The target is a fimbrial protein from Burkholderia pseudomallei.

Target sequence: GATAFDISVSCDEYAGNVVTSFEHGPTANENGNLDVEDPNDGQSATGVQIQLVNGDVSPIKVGDLSTMKTVPVEASTPTPIPFFARYYATGKSGAGKVRTHVTFVIQML

Starting antibody Fv, numbered sequentially along each chain: VH: QVQLQESGPGLVKPSQTLSLTCTVSAYPFTPGYVWNWIRQHPGKGLEWIGYILYGGSTNYNPSLKSRVTISRDTSKNQFSLKLSSVTAADTAVYYCARESYEEPEESWGQGTTLTVSS VL: DIQMTQSPSSLSASVGDRVTITCRASQNILGSVAWYQQKPGKVPKPLIYSASNLYSGVPSRFSGSGSGTDFTLTISSLQPEDVATYFCHQDFTVPYTFGAGTKLELK

Computed backbone of the complex, before any changes:
Amino acid sequence: GATAFDISVSCDEYAGNVVTSFEHGPTANENGNLDVEDPNDGQSATGVQIQLVNGDVSPIKVGDLSTMKTVPVEASTPTPIPFFARYYATGKSGAGKVRTHVTFVIQML
Amino acid sequence: QVQLQESGPGLVKPSQTLSLTCTVSAYPFTPGYVWNWIRQHPGKGLEWIGYILYGGSTNYNPSLKSRVTISRDTSKNQFSLKLSSVTAADTAVYYCARESYEEPEESWGQGTTLTVSS
Amino acid sequence: DIQMTQSPSSLSASVGDRVTITCRASQNILGSVAWYQQKPGKVPKPLIYSASNLYSGVPSRFSGSGSGTDFTLTISSLQPEDVATYFCHQDFTVPYTFGAGTKLELK
Repeated sequence: GATAFDISVSCDEYAGNVVTSFEHGPTANENGNLDVEDPNDGQSATGVQIQLVNGDVSPIKVGDLSTMKTVPVEASTPTPIPFFARYYATGKSGAGKVRTHVTFVIQML
Repeated sequence: QVQLQESGPGLVKPSQTLSLTCTVSAYPFTPGYVWNWIRQHPGKGLEWIGYILYGGSTNYNPSLKSRVTISRDTSKNQFSLKLSSVTAADTAVYYCARESYEEPEESWGQGTTLTVSS
Repeated sequence: DIQMTQSPSSLSASVGDRVTITCRASQNILGSVAWYQQKPGKVPKPLIYSASNLYSGVPSRFSGSGSGTDFTLTISSLQPEDVATYFCHQDFTVPYTFGAGTKLELK
């Protein structure tokens, strides 16, 4: 299944649209997904990647800003920006621990 | 599924203020959505009028900003449009619409025709 | 303000034809494009959100593509019920804007 999470944005005087960008880093792969860390430690899941998904369920390609959703924010008000993380099968999956990471940046538009 | 329904007078005289209400049913008026007014002139296509967010913040089309007010009444699950000093150029079908960035859904009302005529 | 230039303004096509409608934004709007279908006398119906994602209940013959400034709506095999005017729309930044529409007719 998918796991929900939010990135909450609070801007002092800006009111308008923002966009979240997930940066292409060491866990990002060519499918636009995130790899499981430490794949050869004997404890980590195999045959899966982590796909990020916007709140409206449109898929995210990590590093591709065009797949990100713009969200209107109000000044001095926290705005939670919803996302999902879900498993993406790449073959025969093996049970194990799933850990990954990604850096994000919030841009005012 | 959420449903939106516009209501208003149908006919307004020049220089008067148009007042329209969008009633939201099946779901409460909640955060995570953009609540829009849009109009469609005969033969001119669609024009975005403005939106209101759950917290009350608004944004308006600059072409209409001096004449438009969008407001909400969360206890009645309604949001409203007032357009002052109307002329024949304001004759259009007026729609309310909800955009979502939390669900893959967008809902429009059925539209209400406003005619500005003396 | 972001201008959404839609092309063509009208076209005629036969049942079974592949139909392509384009929309060009006056600046980069990422993937913040929606497409709407409006049949005569009816309210606009959302077809596609975020450039390429179909809403539930939209036939699979509809597809969207593009990012940045150039966007395309495609009907892979035109059906009689697809006679309508089609609009693109950006919600990247205010004021939100629509294309002028493309009127699609049967030959």

All structures here are computer models, and the effects on binding are predicted from them rather than measured.

## Variant 1: heavy 102

The predicted outcome of mutating heavy glutamate 102 to tryptophan is an improvement in binding over the starting design. In CDR-H3, heavy Glu102 rests against target Pro82 alone, while the tryptophan lies along target Pro80, Ile81 and Pro82. A broad indole ring suits this nonpolar stretch of strand, and the wider coverage probably accounts for the gain. This variant becomes the running best.

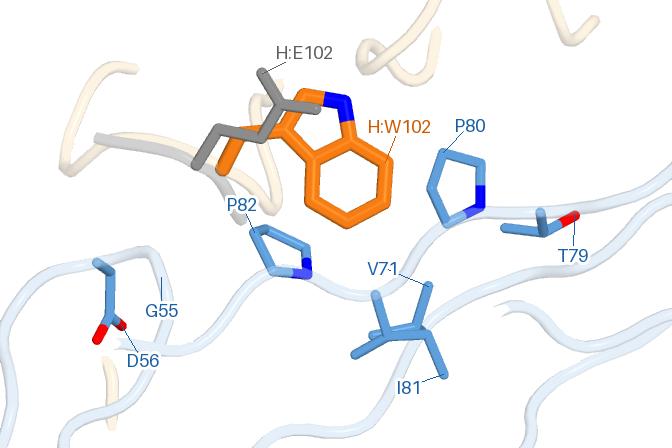
Heavy glutamate 102 to tryptophan near target Pro80, Ile81 and Pro82, with the old side chain in gray, the new one in orange and target residues in blue. These views use one predicted model apiece and draw its polar contacts as dashes; the description keeps to bonds found in a majority of the models.

## Variant 2: heavy 57 and 104, light 32

After mutating heavy serine 57 to aspartate, heavy proline 104 to glutamine and light serine 32 to lysine, predicted binding is far worse than that of the running best. Beforehand, heavy Ser57 in CDR-H2 hydrogen bonds to target Glu74 through both backbone and side chain, heavy Pro104 sits against target Asp56, and light Ser32 grazes target Thr70.

The variant cannot be placed reliably on the target, so its contacts are unknown. Repulsion between the new aspartate and target Glu74 is plausible, but a loosened CDR-H3 or a crowded lysine could also be responsible. All three mutations are dropped.

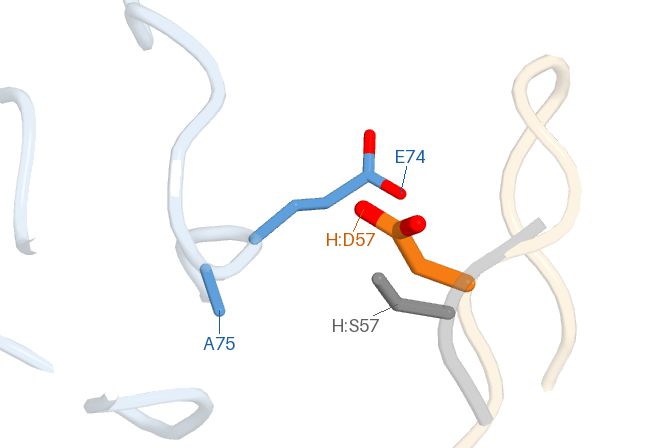
Heavy serine 57 to aspartate beside target Glu74 and Ala75, with the variant laid onto the earlier design's pose.

## Variant 3: light 92

With light phenylalanine 92 mutated to proline, modelled binding deteriorates sharply versus the running best. Light Phe92, in CDR-L3, packs against target Thr70 and Leu109, and its backbone hydrogen bonds to target Asn17. No trustworthy pose emerges for the variant. Proline removes the aromatic ring and restricts the backbone, and either effect could unsettle this loop. The phenylalanine stays.

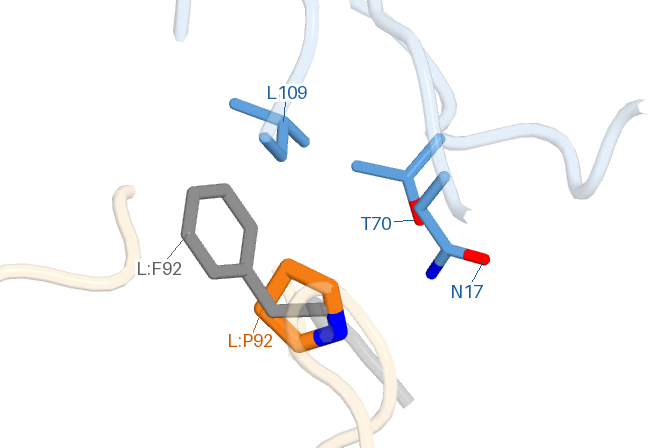
Light phenylalanine 92 to proline, superimposed on the earlier design's pose, with target Asn17, Thr70 and Leu109.

## Variant 4: heavy 55 and light 49

Mutating heavy glycine 55 to arginine together with light tyrosine 49 to arginine is predicted to make little difference to binding. Light Tyr49, a framework residue, lies against target Asp56. Arginine keeps that contact and adds a salt bridge and a hydrogen bond to the aspartate's backbone.

In CDR-H2, heavy Gly55 has a backbone hydrogen bond to target Glu74, which the arginine exchanges for packing against target Glu74 and Thr77. A gain at one site may offset a cost at the other, though this pair cannot show it. Neither mutation is carried forward from this variant.

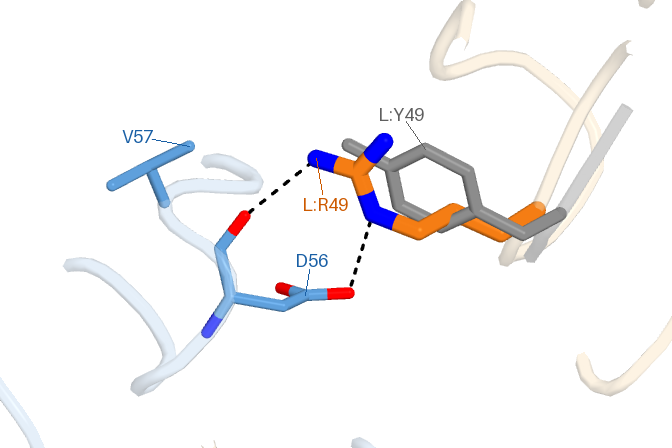
Light tyrosine 49 to arginine beside target Asp56 and Val57.

## Variant 5: heavy 33

The computed result of mutating heavy tyrosine 33 to isoleucine is better engagement of the target. Neither residue at this CDR-H1 position makes a lasting contact with the target, but nearby heavy Pro31 now packs against target Pro80. The effect appears indirect, with the smaller, branched side chain perhaps letting the loop settle closer. Heavy Ile33 joins heavy Trp102 in the running best.

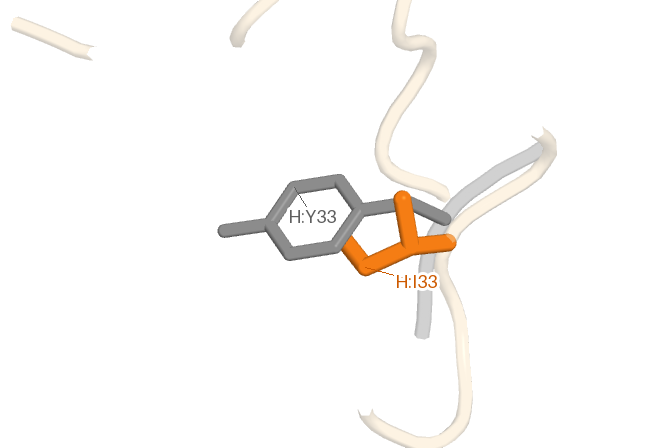
Heavy tyrosine 33 to isoleucine, with no target residue close enough to be drawn.

## Variant 6: light 49

After mutating light tyrosine 49 to phenylalanine, expected binding is on par with that of the running best. In the current model, the tyrosine both touches target Asp56 and hydrogen bonds to its backbone. Phenylalanine, lacking the hydroxyl, keeps only the packing, which suggests that this hydrogen bond is worth little by itself. The mutation is not kept.

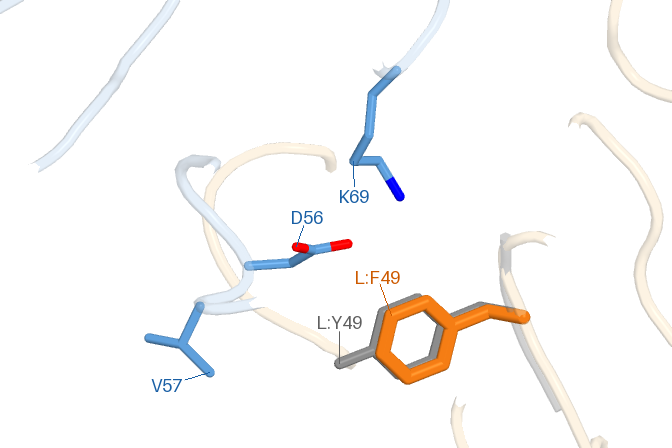
Light tyrosine 49 to phenylalanine near target Asp56, Val57 and Lys69.

## Variant 7: light 49 and 94

With light tyrosine 49 mutated to arginine and light valine 94 to threonine, predicted binding improves over the running best. The arginine preserves the tyrosine's packing on target Asp56 and its bond to that residue's backbone, and adds a salt bridge to the carboxylate. At light 94, in CDR-L3, neither side chain holds a steady contact.

Charge pairing is the more visible explanation. However, the same salt bridge brings no net gain in variant 4, and the arginine is not tested alone, so the credit belongs to the pair. Both mutations are carried forward.

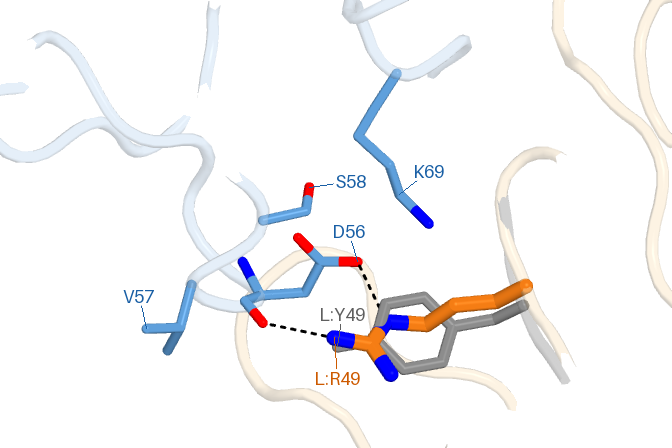
Light tyrosine 49 to arginine among target Asp56, Val57, Ser58 and Lys69.

## Variant 8: light 49

Mutating light arginine 49 to lysine is predicted to impair binding. The charge is the same, yet the lysine keeps none of the arginine's contacts with target Asp56. Heavy Tyr101 also leaves target Lys69. A new backbone hydrogen bond from heavy Tyr54 to target Glu74 and a contact between light Ser50 and target Lys69 apparently do not compensate.

Arginine's longer reach and flat guanidinium group probably let it engage side chain and backbone together in a way that lysine's single amine does not. Light Arg49 stays.

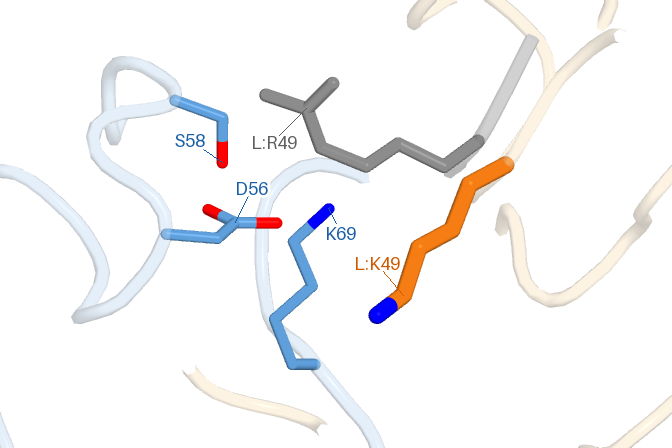
Light arginine 49 to lysine near target Asp56, Ser58 and Lys69.

## Variant 9: heavy 103 and light 92

The modelled outcome of mutating heavy glutamate 103 to isoleucine and light phenylalanine 92 to proline is a loss in binding. Heavy Glu103 only brushes target Gly55 and Asp56, and the isoleucine only brushes the latter. Light Pro92 retains the backbone hydrogen bond to target Asn17 and the contact with target Thr70, but does not reach target Leu109.

Elsewhere, light Asp91 loses its backbone bond to target Thr70, light Arg49 its packing on target Asp56, and heavy Tyr101 its contact with target Lys69. Variant 3 makes proline the likelier cause, although the isoleucine is not cleared. Both are dropped.

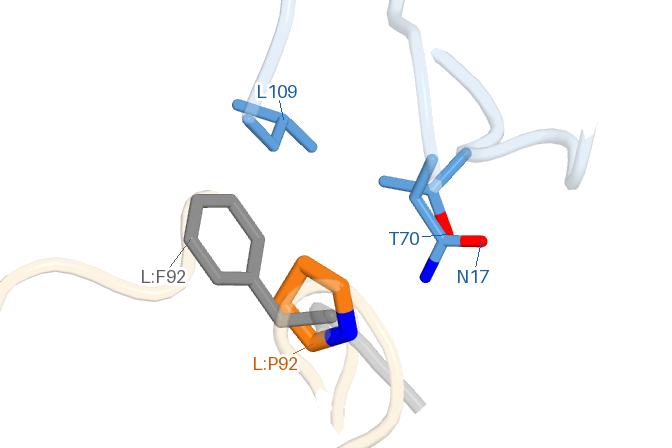
Light phenylalanine 92 to proline with target Asn17, Thr70 and Leu109.

## Variant 10: light 92

After mutating only light phenylalanine 92 to proline, computed binding is worse than that of the running best. The proline touches target Asn17 and Thr70 and keeps the backbone bond to the asparagine, but contact with target Leu109 is again missing. Light Asp91 loses its backbone bonds to target Asn17 and Thr70, and heavy Val34 comes away from target Pro72.

Proline is therefore unfavorable without any change at heavy 103. It probably costs both the ring's reach and the backbone geometry of its neighbor. The running best is unchanged.

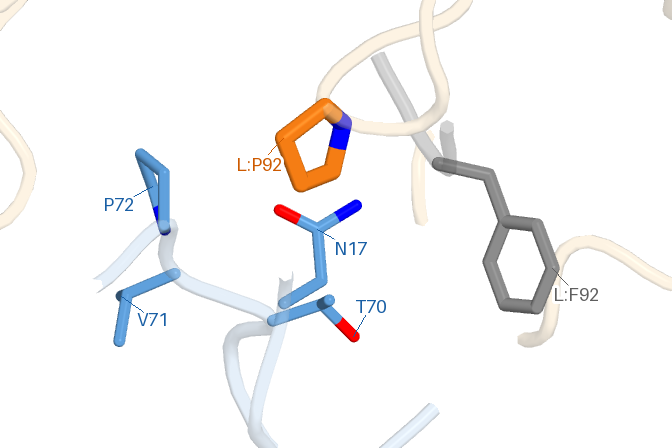
Light phenylalanine 92 to proline near target Asn17, Thr70, Val71 and Pro72, with the old binder laid onto the new pose.

## Variant 11: light 91

With light aspartate 91 mutated to tyrosine, predicted binding deteriorates versus the running best. The backbone bonds from this CDR-L3 position to target Asn17 and Thr70 survive, and light Ser32 gains a hydrogen bond to target Thr70. The losses lie farther away: heavy Tyr101 leaves target Lys69, and light Arg49 loses its packing and hydrogen bond at target Asp56. The bulky ring may shift neighboring parts of the interface. The mutation is set aside.

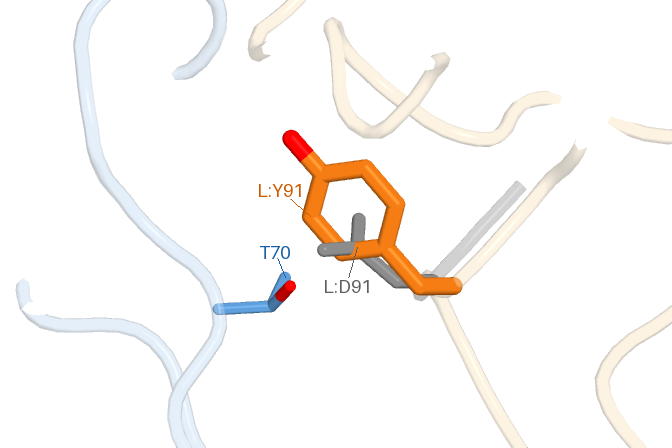
Light aspartate 91 to tyrosine beside target Thr70.

## Variant 12: heavy 53

Mutating heavy leucine 53 to phenylalanine is expected to impair binding. The leucine, in CDR-H2, sits against target Pro72 and Glu74, and phenylalanine extends that contact to target Val73. Light Thr93 also gains a hydrogen bond to the backbone of target Leu109.

As in variant 11, however, heavy Tyr101 parts from target Lys69, and light Arg49 loses its packing and hydrogen bond at target Asp56. The larger ring may tilt the binder, adding local contact at the expense of the overall fit. The leucine stays.

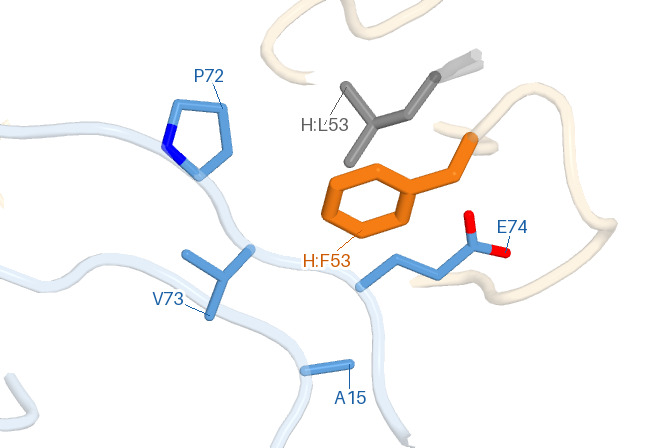
Heavy leucine 53 to phenylalanine near target Ala15, Pro72, Val73 and Glu74.

## Variant 13: heavy 57 and light 96

The predicted outcome of mutating heavy serine 57 to alanine and light tyrosine 96 to arginine is essentially no change in binding. Alanine gives up the side-chain hydrogen bond to target Glu74 but keeps the backbone bond and the packing. Light Tyr96, in CDR-L3, has only glancing contact with target Asn17 and Pro72, and the arginine finds no stable partner. Heavy Tyr101 again loses target Lys69.

Unless the mutations offset each other, neither the serine hydroxyl nor that lysine contact seems essential. The pair is not kept.

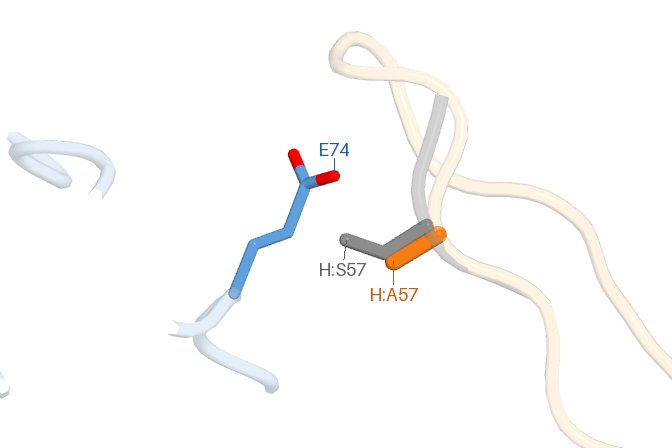
Heavy serine 57 to alanine beside target Glu74.

## Variant 14: heavy 101 and light 91

After mutating heavy tyrosine 101 to arginine and light aspartate 91 to histidine, modelled binding is on par with that of the running best. Heavy Tyr101, in CDR-H3, lies across target Lys69, Val71 and Pro72, whereas the arginine hydrogen bonds to the backbone and side chain of target Thr70. Light His91 keeps the backbone bonds to target Asn17 and Thr70.

Heavy Trp102 gains contact with target Gly55 and Val71, and light Ser32 bonds to target Thr70, while light Arg49 loses its bond to the backbone of target Asp56. These exchanges appear to balance, and the running best stands.

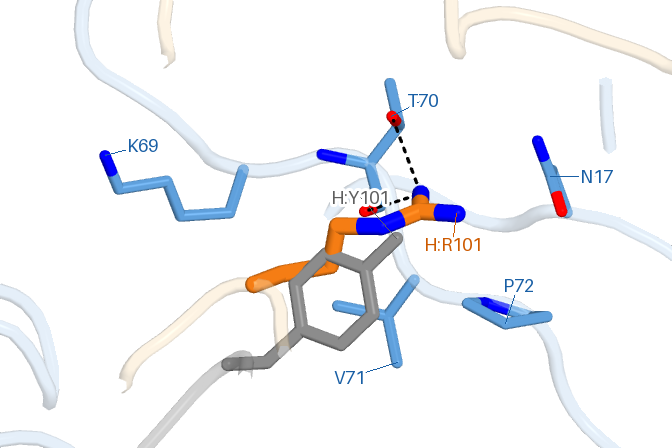
Heavy tyrosine 101 to arginine among target Asn17, Lys69, Thr70, Val71 and Pro72.

## Variant 15: heavy 102, light 32 and 94

With heavy tryptophan 102 mutated to glutamate, light serine 32 to asparagine and light threonine 94 to valine, predicted binding improves over the running best. In CDR-L1, light Ser32 scarcely reaches target Thr70. The longer asparagine packs against it and hydrogen bonds to the backbone of target Met68 and Thr70, a role well suited to an amide.

The other two mutations restore starting residues. Heavy Glu102 keeps target Pro82 but gives up the tryptophan's contact with target Pro80, and light Val94 skims target Ala15, Gly16 and Asn17, where threonine has no steady contact. CDR-H2 also adjusts: heavy Leu53 reaches target Val73, heavy Ser57 bonds to the backbone of target Ala75, and a backbone bond to target Glu74 passes from heavy Gly56 to heavy Tyr54.

The asparagine offers the clearest chemical explanation, but no variant isolates it, and nothing shows that removing the tryptophan helps by itself. All three mutations are kept.

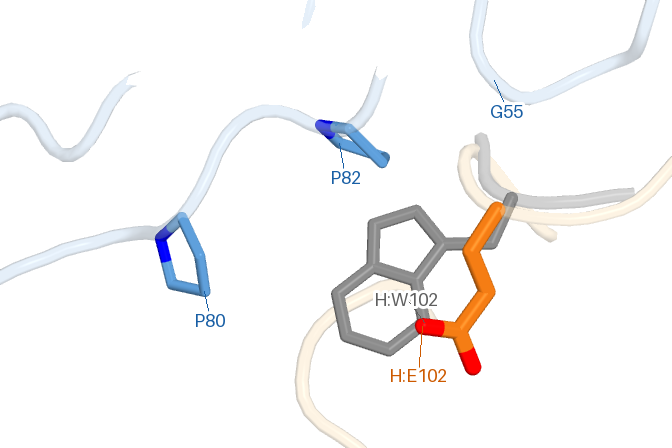
Heavy tryptophan 102 to glutamate near target Gly55, Pro80 and Pro82.

## The resulting design

Variant 15 is the best overall, with a confidently modelled interface and predicted binding far better than that of the start. Its net mutations are heavy tyrosine 33 to isoleucine, light serine 32 to asparagine and light tyrosine 49 to arginine.

Final sequence: VH: QVQLQESGPGLVKPSQTLSLTCTVSAYPFTPGIVWNWIRQHPGKGLEWIGYILYGGSTNYNPSLKSRVTISRDTSKNQFSLKLSSVTAADTAVYYCARESYEEPEESWGQGTTLTVSS VL: DIQMTQSPSSLSASVGDRVTITCRASQNILGNVAWYQQKPGKVPKPLIRSASNLYSGVPSRFSGSGSGTDFTLTISSLQPEDVATYFCHQDFTVPYTFGAGTKLELK

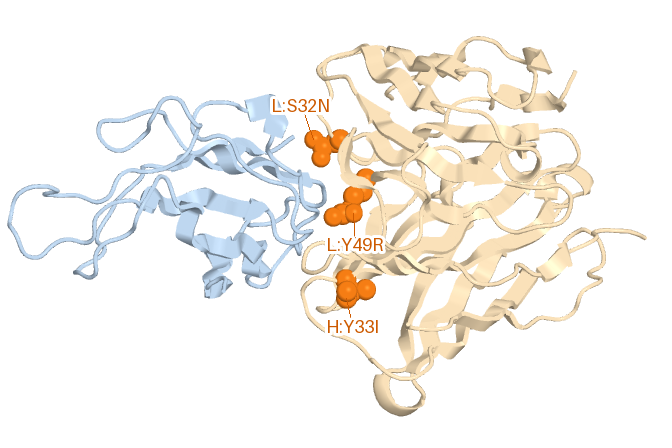
The whole final complex, with the target in pale blue, the binder in pale orange and the side chains that differ from the start as orange spheres.

## What this target wants

On the light chain, the predictions favor well-placed polar groups: arginine at 49 against target Asp56, and asparagine at 32 against the backbone of target Met68 and Thr70, though each enters alongside other mutations. The backbone of light 91 and 92 holds target Asn17 and Thr70. Phenylalanine at light 92 adds reach to target Leu109, and aspartate at light 91 pairs with target Lys69 in the final model.

On the heavy chain, they favor leucine at 53 over target Pro72 to Glu74, a CDR-H2 backbone that bonds to target Glu74, and a small neutral residue at 57. Isoleucine at heavy 33 helps without steady contact of its own. Heavy Tyr101 covers target Val71 and Pro72, although arginine is tolerated in one pairing. Heavy 102 meets target Pro82 as either glutamate or tryptophan, and the tryptophan remains untested with light Asn32.

The predictions argue against proline at light 92, lysine at light 49, tyrosine at light 91 and phenylalanine at heavy 53. Aspartate at heavy 57 is suspect but not tested alone. Several unfavorable variants keep or add local contacts while loosening light Arg49 from target Asp56, so the favored designs are those that fit locally and also preserve the rest of the interface.